# Designing a minibinder for a C40 family peptidase

The target is a C40 family peptidase from Gammaproteobacteria.

Target sequence: MQIARDLIGVPYRYGGMDPDAGFDCSGLVYYSYRQRGVWVPRTASQQHQFATPVAASGLRPGDLVFFDTRGKVGHVGIYSGKGRFIHAPSGGGRVREEHLNKPYWRQRWLGGGNLLDG

Starting binder sequence: QSPVEVVRNYYNNLLLIFKEVKDKKERKAAIEQAFRNAVRALELKGVASPELVSKMEELKERAMNAKSESEVASQGDLDELKALAAAAEAAQ

Here is the predicted structure of the unmutated complex.
């Protein structure tokens, strides 16, 4: 999704949901979908429960990707195609693109989610 | 996610949307999306029976017209959804 790609480099901010303040993981999703006029829930757990489940083999760019991370209920990013996703990494840093096949993410995989029909 | 979990998430999503989305037009759109997401998930599992979908649609319409949280859905509605989802799964 082009909107999320344009946000690469924005700093992580706990509770953040706009590019000026920074993003947490679910805040990036919230902002990206709001730019398209689509409401989604604010937290990663709620986004997971709201989306239609999709297997890794069925992911399309713009779909959500969910992970089980230590100390938090889930982590979420936006699938960008070709086995990659864009996210705001918890623990600091900046919005960036990473591979789903990276062992850290593969080991924590919870599933994909579709928010937009077709 | 089991069919029972899908309908539980749908129930919770209706309550969440009512609580969090105040604009009436936006709220109705979010409720419609929650319904479509849940029905699609049930369809992919082959358990979107007419009885189950009809009850889900009843709750969708009620949530769209609700004036308070208590008008959106009750524990009895959740129990009925779970029973319908379990029955649809058992019929496969």

All structures and outcomes here are computed predictions, untested by experiment.

## Trial 1: A29K+Q33H+A34L

Problem: The starting binder is the first baseline. What does A29K+Q33H+A34L do to the predicted strength of the complex?

Solution: It weakens it greatly, so the baseline stays. In the binder's second helix, Q33 and A34 rest against target F50, Q33 also hydrogen-bonds to the backbone of target L115, and A29 has no lasting contact. The variant cannot be placed reliably on the target, and this trial cannot say which replacement is responsible.

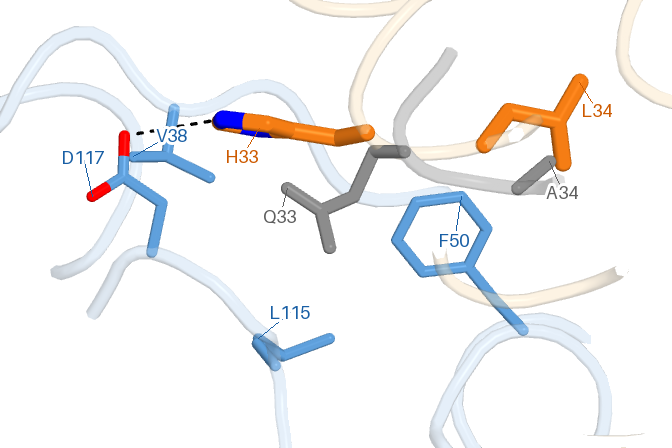
Q33H+A34L near target V38, F50, L115 and D117, with old side chains in gray, new ones in orange and target residues in blue. The close-ups each come from a single predicted structure, whose polar contacts are dashed; some don't hold up in repeat predictions, and the text doesn't count them.

## Trial 2: A34L

Problem: Which better describes A34L alone: a stronger binder than the baseline, or a weaker one?

Solution: A far weaker one, by prediction, and it is dropped. Swapping the small alanine beside target F50 for leucine is enough to leave the binding arrangement uncertain. The likely reason is space: a methyl group fits against the aromatic ring where a longer, branched side chain struggles.

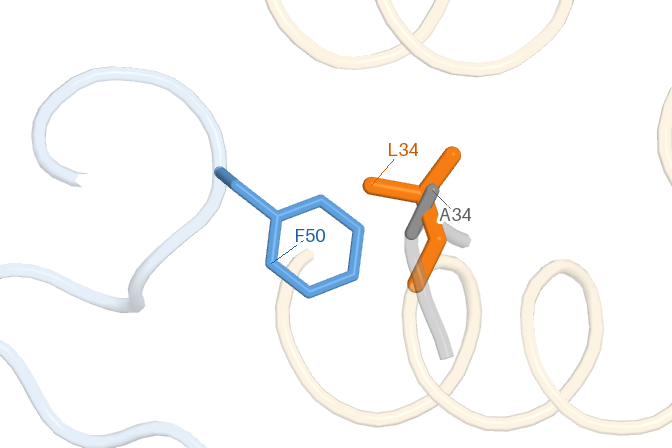
A34L beside target F50.

## Trial 3: L16I

Problem: Is L16I predicted to improve on the baseline?

Solution: No, it is a step backward, and leucine stays. From the first helix, binder L16 touches target P41 and Q46. Isoleucine keeps Q46 but trades P41 for target W39. The two side chains are similarly greasy, but isoleucine branches closer to the backbone, which may suit this spot, or the helix itself, less well.

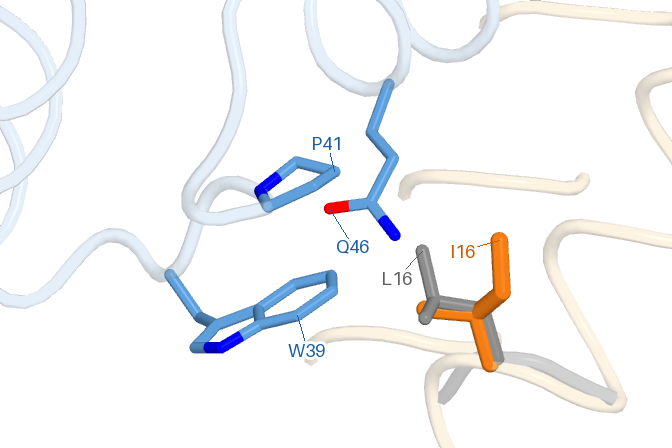
L16I with target W39, P41 and Q46.

## Trial 4: E20T

Problem: Which bin does E20T belong in: stronger binder, weaker binder or no change?

Solution: No real change is predicted, so the baseline keeps E20. This first-helix position only grazes target W39, whether it holds a long, charged glutamate or a short, neutral threonine. Neither seems to contribute much in this design.

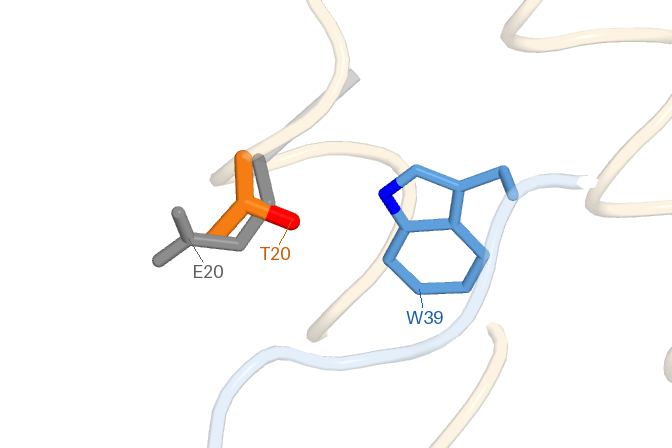
E20T beside target W39.

## Trial 5: N13F+A29K

Problem: Does the N13F+A29K variant hold on to the target more tightly?

Solution: The prediction says yes, and it becomes the baseline. In the first helix, binder N13 touches target F50 and hydrogen-bonds to the backbone of target Q49. Phenylalanine gives up that bond but spreads across target P41, Q46, Q49 and F50, taking over P41 and Q46 from binder L16.

Meanwhile, the new K29 hydrogen-bonds to the backbone of target G37, and binder Q33 gains contact with target L116. Both the ring's broad coverage and the lysine's reach could help, so neither gets sole credit.

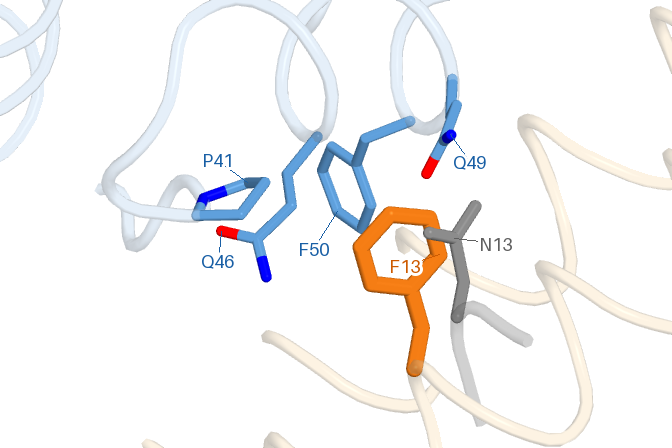
N13F among target P41, Q46, Q49 and F50.

## Trial 6: F13N+S54A+M64K

Problem: Does F13N+S54A+M64K weaken or strengthen binding?

Solution: It weakens predicted binding and is set aside. Binder N13 recovers its bond to the target Q49 backbone, and binder L16 returns to target P41 and Q46, but the ring's coverage is gone and binder Q33 loses target L116. Positions 54 and 64, in the binder's third helix, make no persistent target contact before or after. That makes F13N the main suspect, though the others could affect the fold.

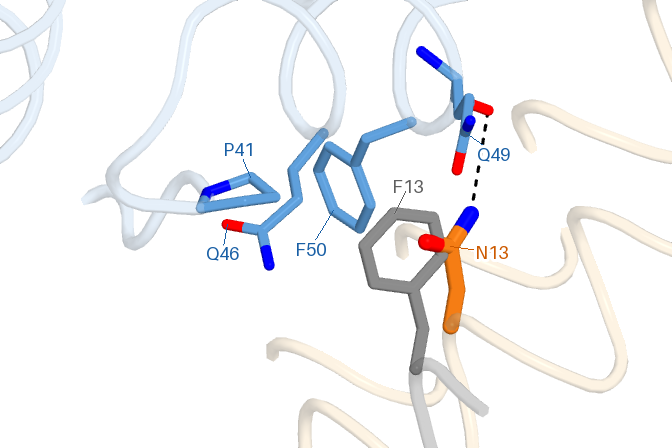
F13N with target P41, Q46, Q49 and F50.

## Trial 7: A34L

Problem: With F13 and K29 in the binder, what does A34L do to the strength of the complex?

Solution: It weakens the modelled complex, so alanine stays. This time the leucine does settle against target F50, but binder Q33 loses its contact with F50, and binder N37 loses its hydrogen bond to that residue's backbone. The extra bulk appears to displace its neighbors, consistent with the crowding suggested by trial 2.

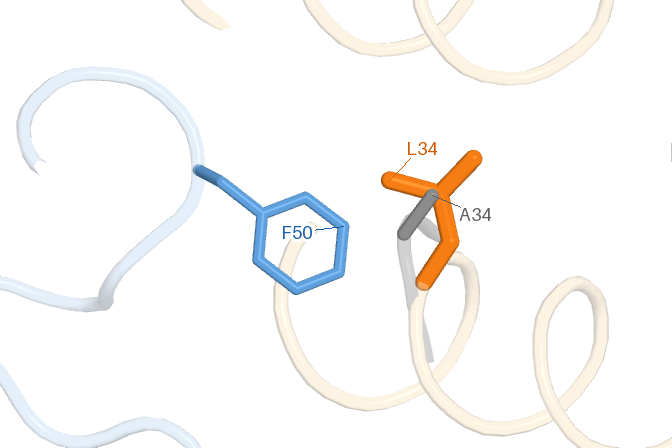
A34L next to target F50.

## Trial 8: N37L

Problem: Is the N37L variant better described as a stronger binder than the baseline, or a weaker one?

Solution: A stronger one in the prediction, and it is the new baseline. In the second helix, binder N37 hydrogen-bonds to the backbone of target F50. Leucine instead nestles against target F50 and L115, while its own backbone hydrogen-bonds to target T52. Binder Q33 loses contact with target L116. Covering the nonpolar patch at F50 and L115 is apparently worth more than the asparagine's polar bond.

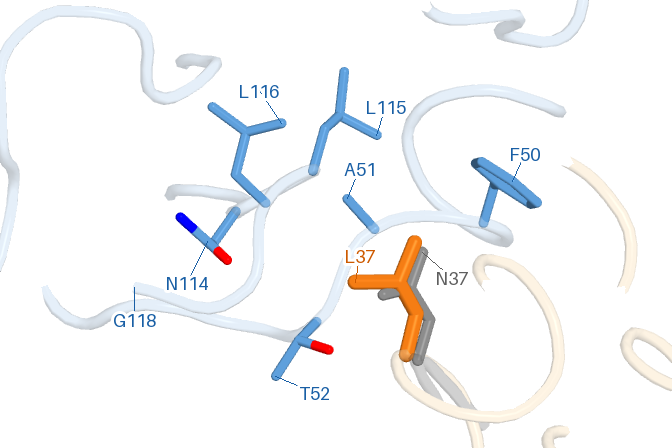
N37L amid target residues including F50, T52, L115 and L116.

## Trial 9: R36K

Problem: Would you expect R36K to be an improvement on the baseline?

Solution: No, the two are predicted to be roughly equal, and arginine stays. Binder R36, in the second helix, lies against target D117 and forms a salt bridge with it. Lysine keeps the positive charge but finds no steady partner. The bridge seems to add little, perhaps because water competes well for such charges.

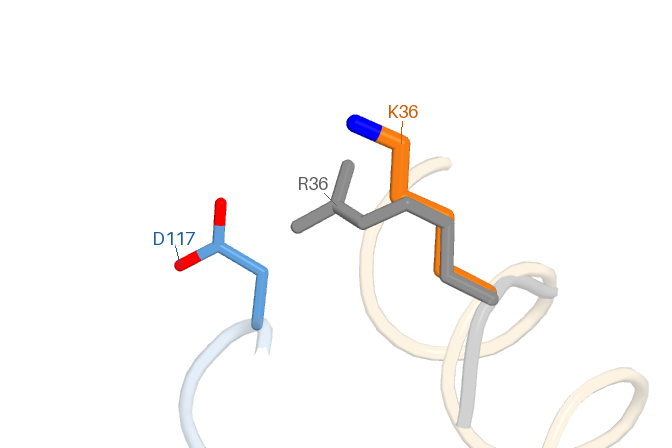
R36K near target D117.

## Trial 10: V21A+K29D

Problem: How would you sort V21A+K29D: stronger binder, weaker binder or no change?

Solution: Weaker binder, as computed, so neither replacement is kept. V21, in a binder loop, leans on target W39, and the shorter alanine loses that contact. Aspartate at binder position 29 loses the lysine's hydrogen bond to the target G37 backbone. Binder E26 picks up contact with W39, evidently without making up the difference. Either replacement, or both, could explain the decline.

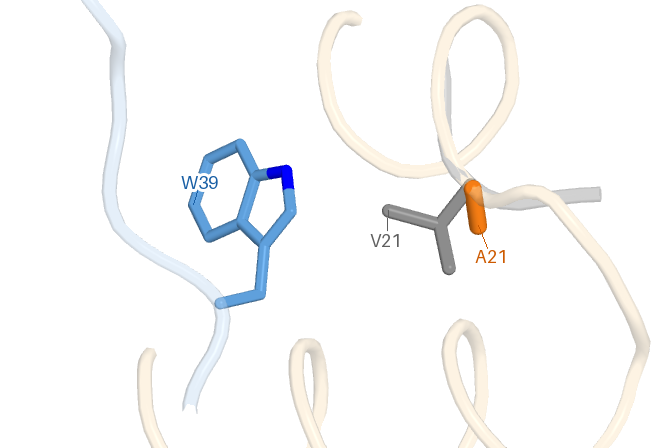
V21A beside target W39.

## Trial 11: F13N

Problem: Does the binder grip the target more tightly with F13N alone?

Solution: Seemingly not; its predicted grip loosens, and F13 stays. Where the ring covers target P41, Q46, Q49 and F50, asparagine touches only F50. Binder L16 gains target P41 and binder R36 gains target G118, but these do not appear to compensate. With the replacement isolated, this baseline prefers phenylalanine, probably for the surface it buries.

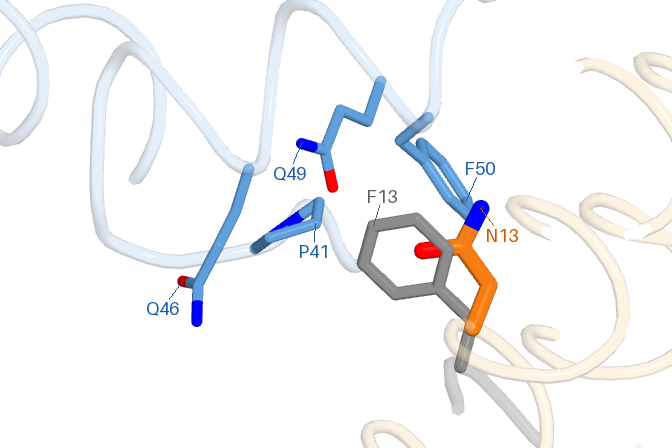
F13N alongside target P41, Q46, Q49 and F50.

## Trial 12: F13D+L16K

Problem: Does F13D+L16K strengthen or weaken binding to the target?

Solution: It weakens predicted binding sharply and is discarded. Binder D13 leaves the ring's former partners and touches target W39, while K16 meets W39 as the baseline's leucine does. Elsewhere, binder Q1 reaches target Q49, binder N9 switches from touching Q49 to hydrogen-bonding with it, and binder E20 bonds to target Y30. Binder A30 loses W39, and binder L37 loses its backbone bond to target T52.

Placing charges against a largely nonpolar tryptophan is plausibly costly, since they must shed water to sit there.

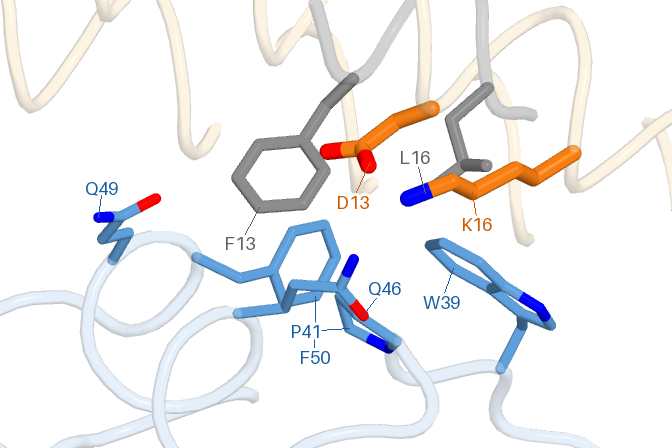
F13D+L16K with target W39, P41, Q46, Q49 and F50.

## Trial 13: F13N+L15F+Q33H

Problem: What does F13N+L15F+Q33H do to the strength of the complex?

Solution: It is predicted to strengthen it, and all three replacements enter the baseline. Binder N13 now rests on target W39 instead of the ring's old patch. Binder H33, like the glutamine before it, touches target F50 and bonds to the target L115 backbone. Position 15, in the binder's first helix, has no lasting target contact with either side chain.

Binder Q1 and N9 gain hydrogen bonds to target Q49, while binder L37 and R40 let go of target T52. Because F13N alone is unfavorable, the gain presumably depends on L15F, Q33H or the combination. Histidine's ring may suit F50, but the contacts do not settle the cause.

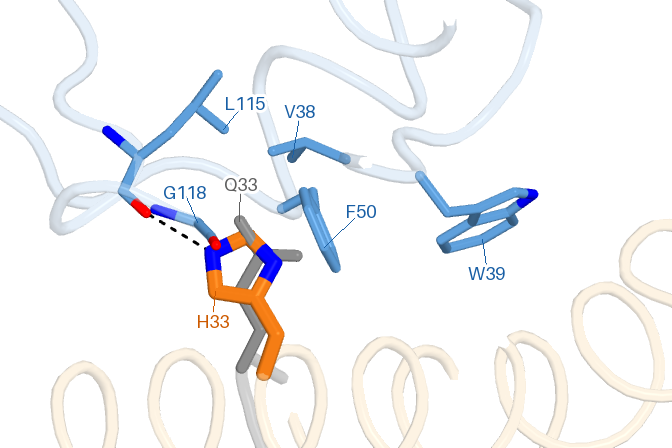
Q33H among target V38, W39, F50, L115 and G118.

## Trial 14: L16I+K29P

Problem: Compared with the baseline, is L16I+K29P a stronger binder or a weaker one?

Solution: A much weaker one, as modelled, so the baseline stands. Binder I16 keeps target W39 and adds target Q46, while P29 loses the lysine's faint contact with target R36 and G37. Binder Q1 and N9 give up their bonds to target Q49, and binder L37 and R40 return to target T52. Proline lacks the backbone hydrogen a helix relies on and may distort the second helix, though trial 3 suggests L16I could share the blame.

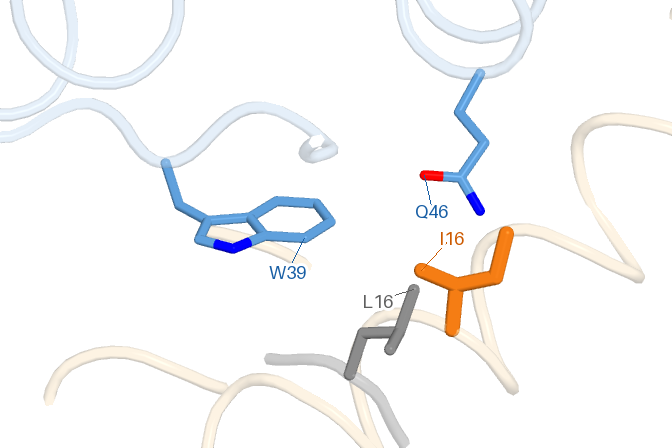
L16I near target W39 and Q46.

## Trial 15: N13D+L44I

Problem: Is the N13D+L44I variant predicted to be an improvement?

Solution: No, it is a large step backward and is not kept. In the baseline, binder N13 touches target W39, and binder L44, in the second helix, just brushes target T52 and P53. The variant yields no trustworthy bound arrangement. An unwelcome negative charge at position 13 would fit trial 12 too, but aspartate is never tested alone.

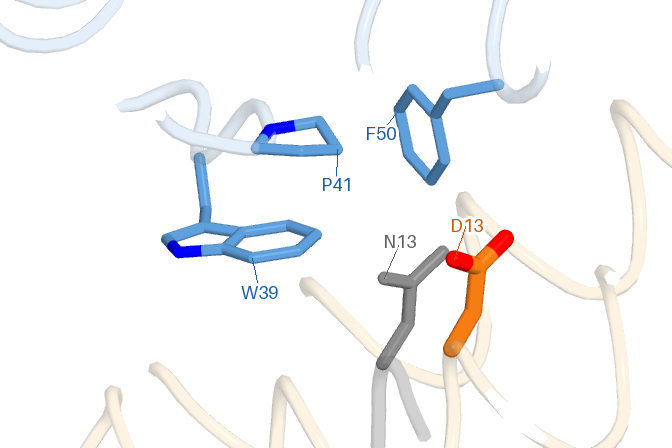
N13D with target W39, P41 and F50.

## Trial 16: L16Q+K29H

Problem: Where does L16Q+K29H fall: stronger binder, weaker binder or no change?

Solution: Essentially no change in predicted binding, so the baseline is retained. Binder Q16 lies against target W39 as leucine does, suggesting that a neutral polar side chain can serve here. Binder K29 only skims target R36 and G37, and histidine likewise skims target G37 and G118, so there is probably little contact to lose.

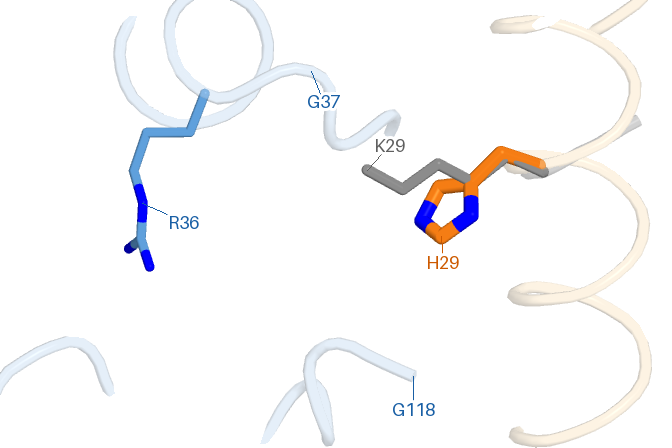
K29H near target R36, G37 and G118.

## What this target wants from a binder

The best design comes from trial 13 and is predicted to bind far better than the start. It carries L15F+A29K+Q33H+N37L, with position 13 back at its original asparagine.

Final binder sequence: QSPVEVVRNYYNNLFLIFKEVKDKKERKKAIEHAFRLAVRALELKGVASPELVSKMEELKERAMNAKSESEVASQGDLDELKALAAAAEAAQ

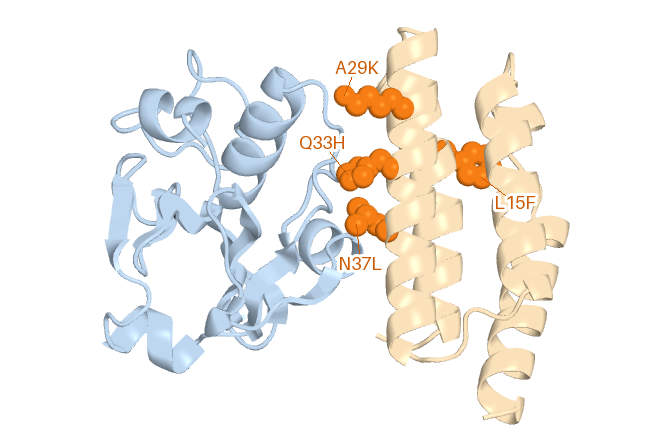
The final complex, with the target in pale blue, the binder in pale orange and the side chains that differ from the start as orange spheres.

The predictions favor covering two aromatic residues on the target, W39 and F50. Binder N13, L16, I17, V21 and A30 surround W39, a mostly nonpolar group that seems to tolerate neutral amides. Near F50, the favored binder has leucine at 37, which also reaches target L115 and L116, and a small alanine at 34. Position 33 suits a side chain that can both touch F50 and bond to the target L115 backbone, as histidine and glutamine do.

Binder position 13 depends on context: phenylalanine beats asparagine in the direct comparison, yet the best design has asparagine alongside F15 and H33. Hydrogen bonds complete that interface, from binder Q1 and N9 to target Q49 and from binder E20 to target Y30 and W39, though their individual worth is untested. The salt bridge to target D117 appears dispensable.

The predictions argue against leucine at binder position 34 and isoleucine at 16. On less direct evidence, from replacements made together, they also disfavor aspartate at 13, lysine at 16, alanine at 21, aspartate or proline at 29, and isoleucine at 44.